Biochemist: A tyrosine on a strand, with leucines and a valine nearby, marks this site on a bacterial CENP-V/GFA domain-containing protein. The binder is a nanobody, numbered sequentially rather than by an antibody scheme.

Target: MAVSAVEGSCLCGQVRFSLLPPFEKMLHCHCARCRKGTGTGHATNLLIGKEQISWLSGEDLISRFDLPGAKSFGKWFCRSCGSPVPRLSRSGYVVVPAGSLDSDPGISPSGRIFWDSRASWSCEEGDLPTYSGYPES

Starting nanobody: QVQLVEYGGGSVQAGGYLRLSCVASGSIDFIVFVGWYRQAPGKERELVASIGLGNIIKYADSVKGRFTISRDNAKNTVYLQMNSLKPEDTAVYYCAAEVYSLDDEMYWGQGTQVTVSS

Predicted structure:
């Protein structure tokens, strides 16, 4: 019957949240803002409605940076450990950093946006040797 | 890019009903909400109803209890059921979608006329 709620947390564990299904949209974004905000080649964002999130603890630890000049871009993060946490957009949907989820939301990214703005070193997953852990001798 | 096409406009007597459809195509996986807006002659465009992620629904006070928004994701279609229509509901009705993007982009349909005669 039901997919269970999916929990998430920051790196230090003090900010915790719970998401209620259904989950409809997950995307990779390669724009410069998302690259700078994550420190990686793209952000992987789960998009949900504002009524689908509940904060379990640590909401008072969330710091917010709203990018000056942007209409709906910001970085919400745990001020103790710096990890990104879900943010509420001005339009009322919530952007969840997929890496902050503690269990599988049951969907995969359905597309890449701003691919032409990707870093020169970004590559698709099939381009690299793959190891189950660190390659041992 | 998202394309929106409205259907179902027309003329009815006061107290009647109409059902509008908005069919979305293109990059629809990136839509975060769809709304119906209306613009009467000489007036500003106003939100009538919207439906977003998590089935979050909003209505203008002037249509609450008379209009119902719904969606069919399999058909990429959003409906506006308009009951108990009044002459004041006469307007061009536009479907609009907000797309998750760099600064969130709005896409608009061409509009469909709704005329309610007394």
């Amino acid at each position: 019957m039901a997919v269970s709620a999916v929990e998430g947390s920051c790196l230090c564990g003090q900010v915790r949240f719970s998401l209620l299904p259904p989950f409809e949209k997950m995307l990779h974004c390669h724009c410069a803002r998302c690259r700078k905000g994550t420190g990686t080649g793209h952000a992987t964002n789960l998009l949900i409605g504002k009524e689908q999130i509940s904060w379990l603890s640590g909401e008072d630890l969330i710091s917010r940076f709203d990018l000056p000049g942007a209409k709906s871009f910001g970085k919400w993060f745990c001020r103790s450990c710096g990890s990104p946490v879900p943010r509420l957009s001005r339009s009322g949907y919530v952007v969840v950093p997929a890496g902050s989820l503690d269990s599988d939301p049951g969907i995969s990214p359905s597309g890449r946006i701003f691919w032409d703005s990707r870093a020169s070193w970004s590559c698709e997953e099939g381009d690299l040797p793959t190891y189950s852990g660190y390659p041992e001798s | 890019q998202v394309q929106l096409v409205e259907y179902g406009g027309g003329s009815v007597q006061a107290g009647g009903y109409l059902r509008l459809s908005c069919v979305a195509s293109g990059s629809i996986d990136f839509i975060v909400f769809v709304g119906w807006y209306r613009q009467a002659p000489g007036k500003e465009r106003e939100l009538v109803a919207s439906i977003g992620l998590g089935n979050i629904i909003k209505y203008a006070d002037s249509v609450k209890g008379r209009f119902t928004i719904s969606r069919d994701n399999a058909k990429n279609t959003v409906y506006l059921q308009m009951n108990s229509l009044k002459p004041e509901d006469t307007a061009v009705y536009y479907c609009a979608a907000e797309v998750y993007s760099l600064d969130d982009e709005m896409y608009w349909g061409q509009g469909t006329q709704v005329t309610v005669s007394s």

Structural biologist: All the structures and outcomes here are computed predictions, and none is confirmed by experiment.

Biochemist: What does V32->I + L53->F do in the first round?

Structural biologist: Predicted binding is unchanged, so the starting design remains the incumbent, the best so far. In CDR1, I32 rests against target Y93 as valine does. In CDR2, F53 keeps target L47 and I48 but loses K25. Both mutations preserve hydrophobic character, which may explain the tolerance.

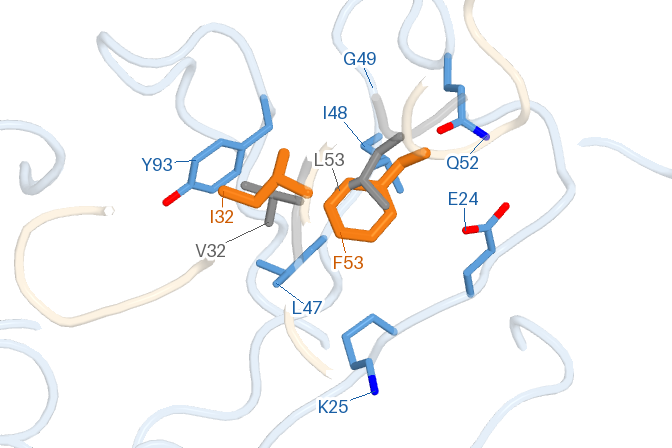
L53->F + V32->I near target K25, L47, I48 and Y93, with old side chains gray, new ones orange and target residues blue. The close-ups each come from a single predicted structure, whose polar contacts are dashed; only those that persist from model to model count as bonds in the text.

Biochemist: And F30->L + I31->Y + G54->L + Y100->V?

Structural biologist: That scores far below the incumbent, and no reliable binding arrangement emerges. Valine probably cannot replace CDR3's Y100, which spans target L27, L47, Y93 and I113, but any of the four mutations could contribute.

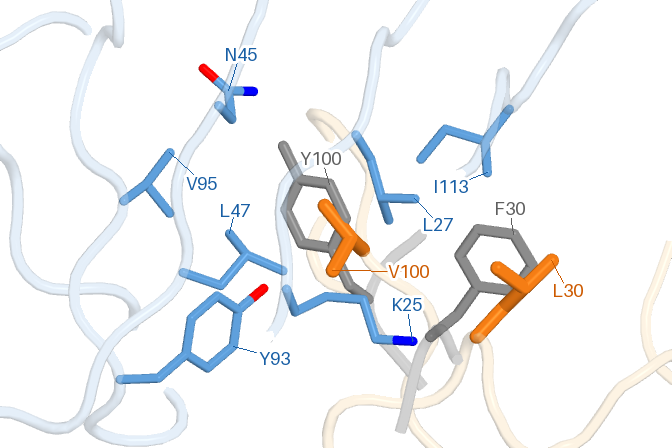
Y100->V + F30->L near target L27, L47, Y93 and I113.

Biochemist: How about I28->R + F30->V + L53->Y + D103->Y?

Structural biologist: It is predicted to bind more weakly. Y53 adds contact with target E24, but V30 loses target L27, Y103 gives up a salt bridge to target R33, and R28 finds no lasting partner. The losses plausibly outweigh the gain.

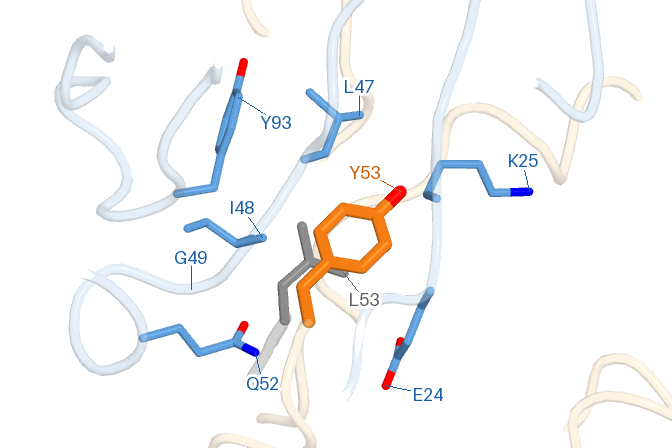
L53->Y beside target E24, K25, L47 and I48.

Biochemist: What about L53->S + Y100->E?

Structural biologist: The calculation strongly disfavors it and cannot place the nanobody with confidence. Both original side chains lie against target L47, and polar or charged replacements probably suit that greasy surface poorly.

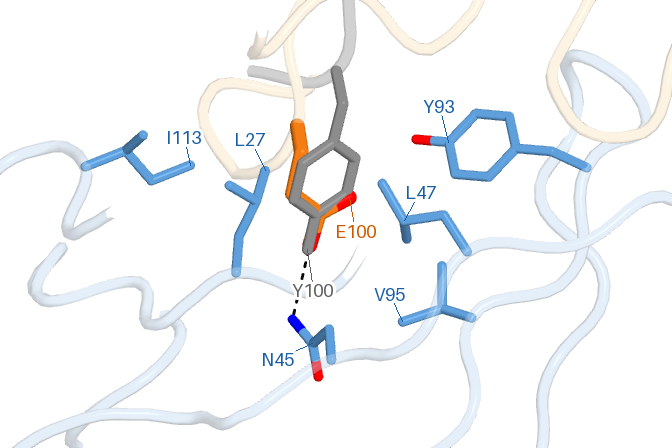
Y100->E near target L27, L47, Y93 and I113.

Biochemist: And I28->D alone?

Structural biologist: It scores level with the incumbent. This CDR1 isoleucine only grazes target K25 and the aspartate makes no consistent contact, so little seems at stake.

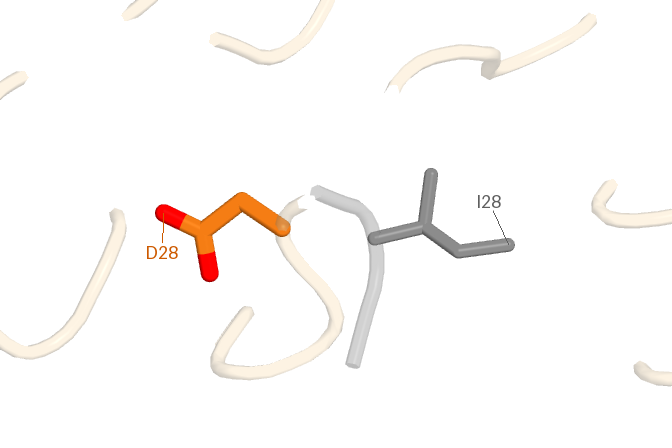
I28->D, with the old binder laid onto the new pose and no target residue close enough to draw.

Biochemist: What happens with L102->G in CDR3?

Structural biologist: Predicted binding holds steady, and the incumbent stays. Leucine lies against target C31, R33 and F114, whereas glycine merely brushes the surface. That packing appears dispensable, though a new hydrogen bond from binder D104 to target S91 may compensate.

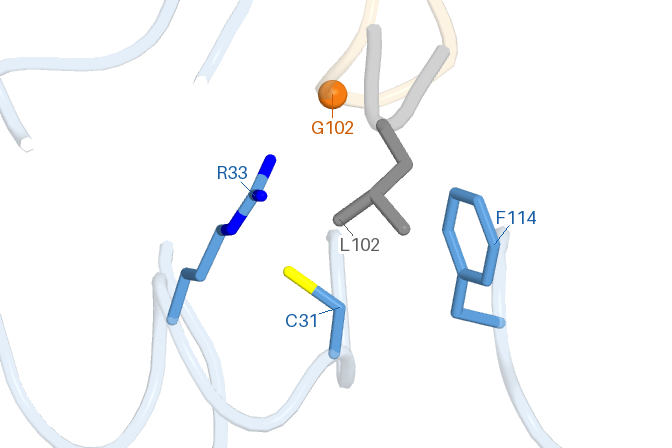
L102->G beside target C31, R33 and F114.

Biochemist: How does F30->L + I56->F + Y100->F + L102->D fare?

Structural biologist: It is predicted to improve binding and becomes the incumbent. D102 takes over the salt bridge to target R33 from binder D103, touches target F73, and forms backbone-to-backbone hydrogen bonds with target K71 and S72. F100 loses the hydrogen bond to target N45 but keeps L47, Y93 and I113. L30 retains only target I113, and CDR2's F56 only target E51. The new anchoring of CDR3 is an attractive explanation, but no mutation is isolated.

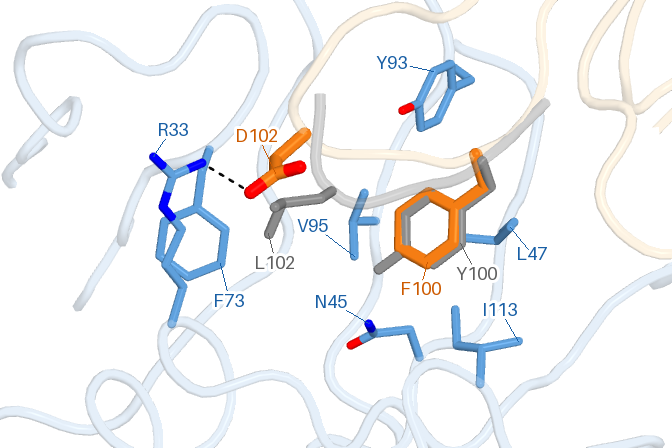
Y100->F + L102->D among target R33, L47, F73, Y93 and I113.

Biochemist: What does D104->E do on that background?

Structural biologist: The design is predicted to bind more tightly, so it is the new incumbent. This CDR3 aspartate hydrogen-bonds to target S72, while glutamate rests against S72 and forms a salt bridge with target R90. The extra methylene probably brings the same charge within reach of the arginine.

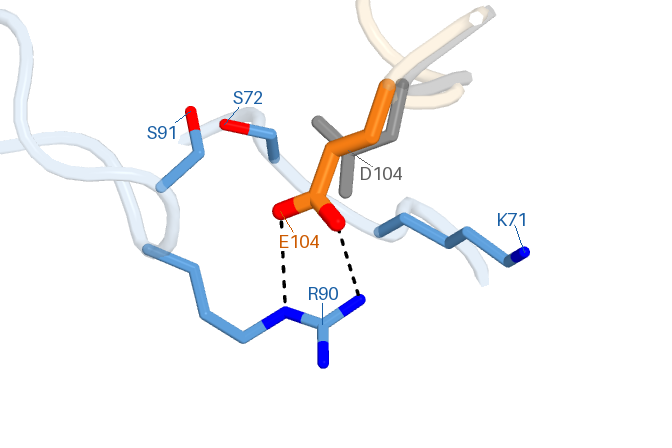
D104->E near target K71, S72, R90 and S91.

Biochemist: And V34->T?

Structural biologist: The calculation is indifferent, so it is not kept. Neither of these similarly shaped side chains engages the target consistently from this CDR1 position.

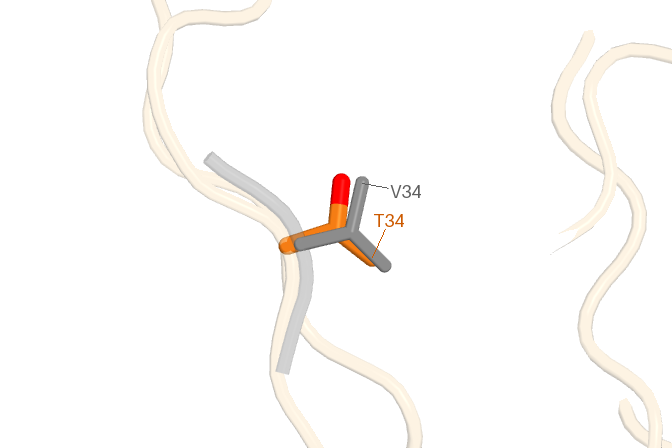
V34->T, with no target residue close enough to draw.

Biochemist: What about G54->Y in CDR2?

Structural biologist: It is predicted to impair binding. Tyrosine keeps the backbone hydrogen bond to target E24 and adds packing on target L20, P22 and Q52, so the contacts do not explain the loss. Perhaps the loop needs glycine's conformational freedom.

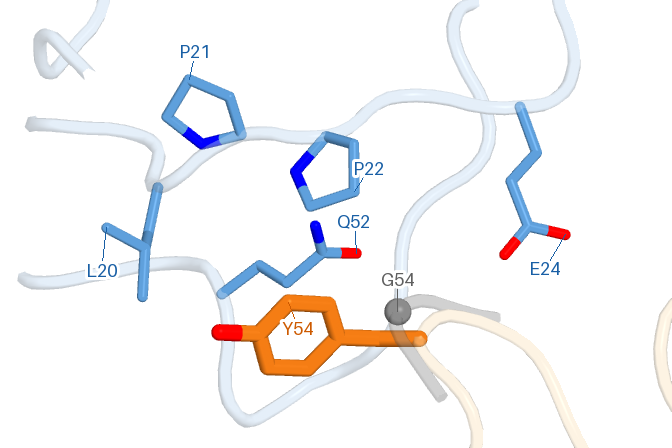
G54->Y near target L20, P22, E24 and Q52.

Biochemist: And F100->L?

Structural biologist: That scores far below the incumbent. Leucine still meets target L47 and Y93 but no longer I113, while binder G54 loses its bond to target E24 and binder D102 slips off target F73. Hydrophobicity alone seems insufficient, and the patch probably needs a ring's breadth.

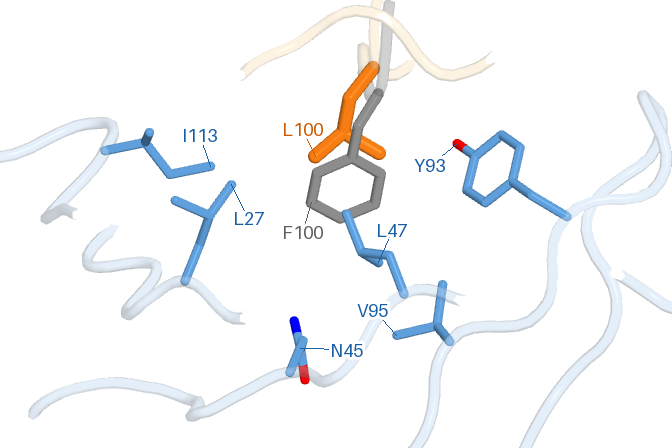
F100->L near target L47, Y93, V95 and I113.

Biochemist: What does D29->A in CDR1 change?

Structural biologist: Predicted binding is about the same, and the incumbent stands. The hydrogen bond to target K25 comes from the binder's backbone, so alanine makes it too.

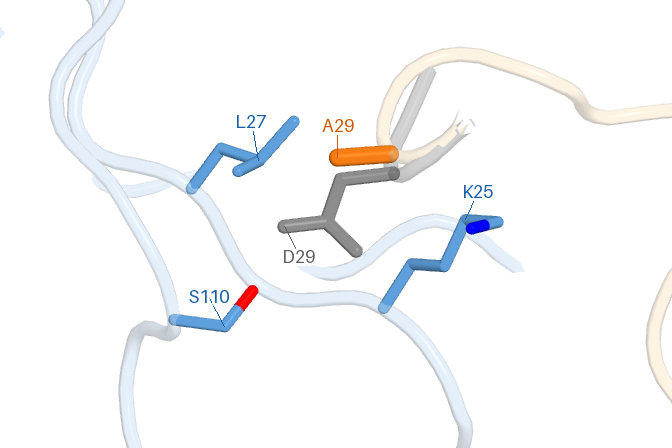
D29->A near target K25, L27 and S110.

Biochemist: How about L53->Q + F56->H?

Structural biologist: The pair is predicted to bind much more weakly. H56 gains a hydrogen bond to target E51, but Q53 loses target L47, and binder G54 lets go of target E24. As with serine earlier, I suspect polarity at 53, though neither round tests it alone.

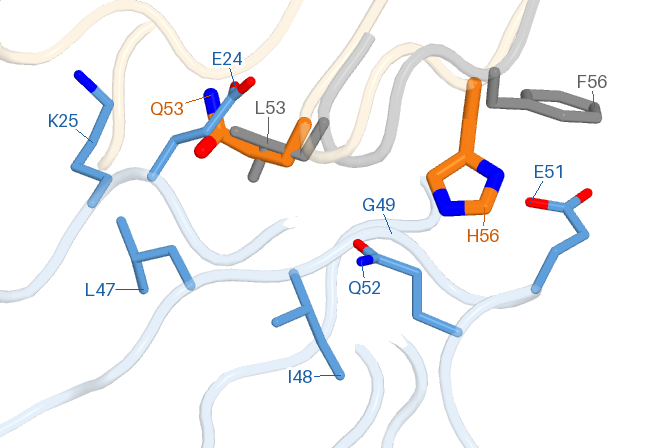
L53->Q + F56->H near target K25, L47, I48 and E51.

Biochemist: And I31->S in CDR1?

Structural biologist: It is heavily disfavored by the calculation, which finds no dependable docking. I31 hardly meets target K25, so direct contacts cannot account for this. The isoleucine may support the loop's shape.

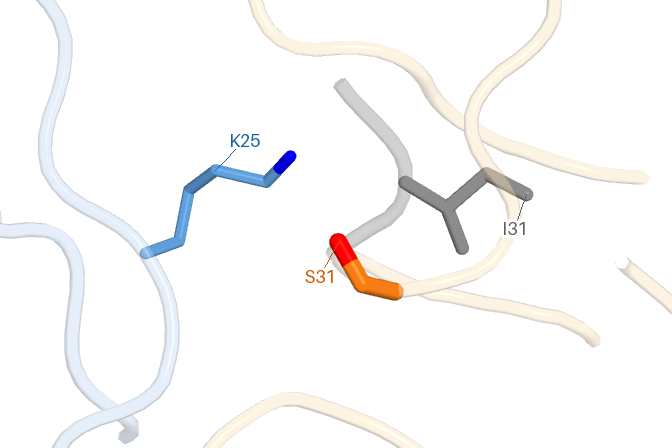
I31->S beside target K25.

Biochemist: What about L30->W?

Structural biologist: It scores below the incumbent. Tryptophan adds target L27 and G111 to I113, yet binder D102 loses its backbone bond to target K71. Bulk in CDR1 may nudge CDR3 out of place.

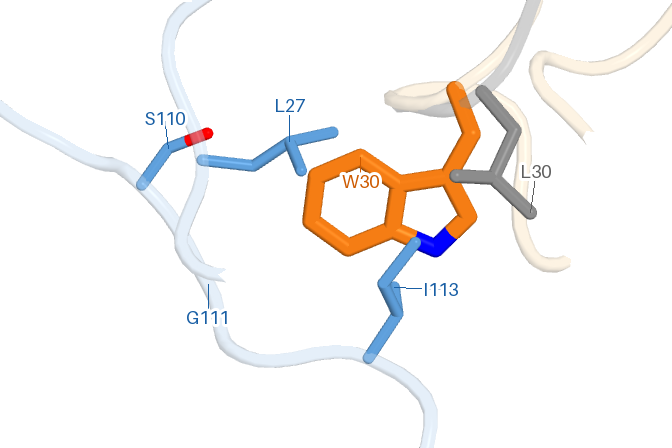
L30->W near target L27, S110, G111 and I113.

Biochemist: And L30->F + F56->W?

Structural biologist: These are predicted to impair binding. F30 regains target L27 and W56 adds target K50, but the same D102 bond to target K71 disappears. That fits a cost for rings at 30, although W56 could share the blame.

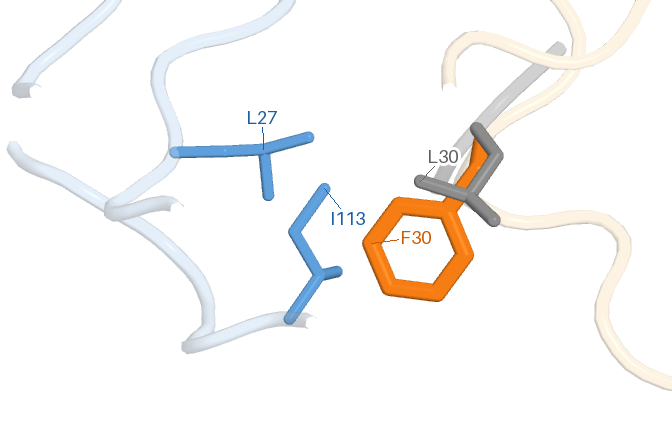
L30->F beside target L27 and I113.

Biochemist: What does V34->T + E105->R do?

Structural biologist: The calculation favors it, making it the incumbent. Since V34->T alone is neutral on the same background, CDR3's E105->R probably matters, by itself or with T34. Neither position touches the target steadily, before or after. Binder F56 gains target K50 and binder E104 leaves target S72, but the contacts offer no clear cause.

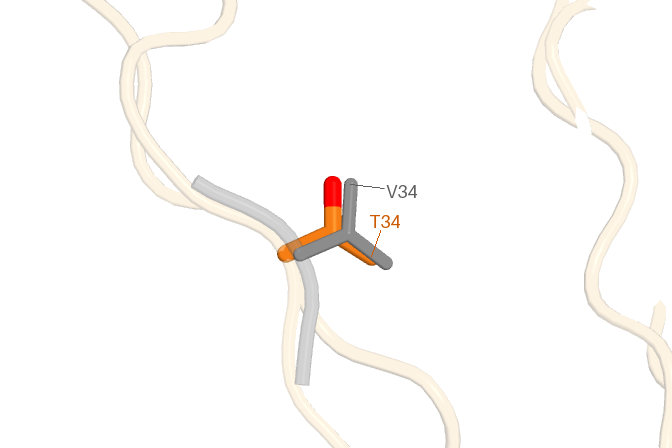
V34->T, with no target residue near enough to be shown.

Biochemist: Which design comes out best overall?

Structural biologist: That one, carrying F30->L + V34->T + I56->F + Y100->F + L102->D + D104->E + E105->R. It scores far above the start, with a confidently predicted interface.

Final nanobody: QVQLVEYGGGSVQAGGYLRLSCVASGSIDLIVFTGWYRQAPGKERELVASIGLGNFIKYADSVKGRFTISRDNAKNTVYLQMNSLKPEDTAVYYCAAEVFSDDERMYWGQGTQVTVSS

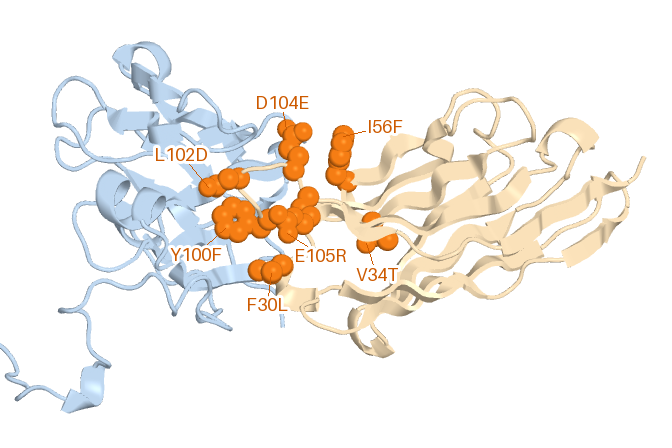
The whole final complex, with the target pale blue, the binder pale orange and side chains that differ from the start as orange spheres.

Biochemist: So what does this target want from a binder?

Structural biologist: The predictions favor an aromatic ring at binder position 100, covering target L47, Y93, V95 and I113, and a hydrophobic side chain at 53 against target L47 and I48. Around that core they favor acids that reach the target's arginines: glutamate at 104 for R90 and, with less direct evidence, aspartate at 102 for R33. The best design also pairs binder R71 with target E24, sets F56 against target K50 and E51, and carries arginine at 105.

They favor keeping leucine at 30, isoleucine at 31 and glycine at 54, while 28 and 29, which bond through their backbones, tolerate the single swaps tried. They argue against smaller non-aromatic residues at 100, probably against polar ones at 53, and against adding bulk at 30 or 54 merely to touch more of the target.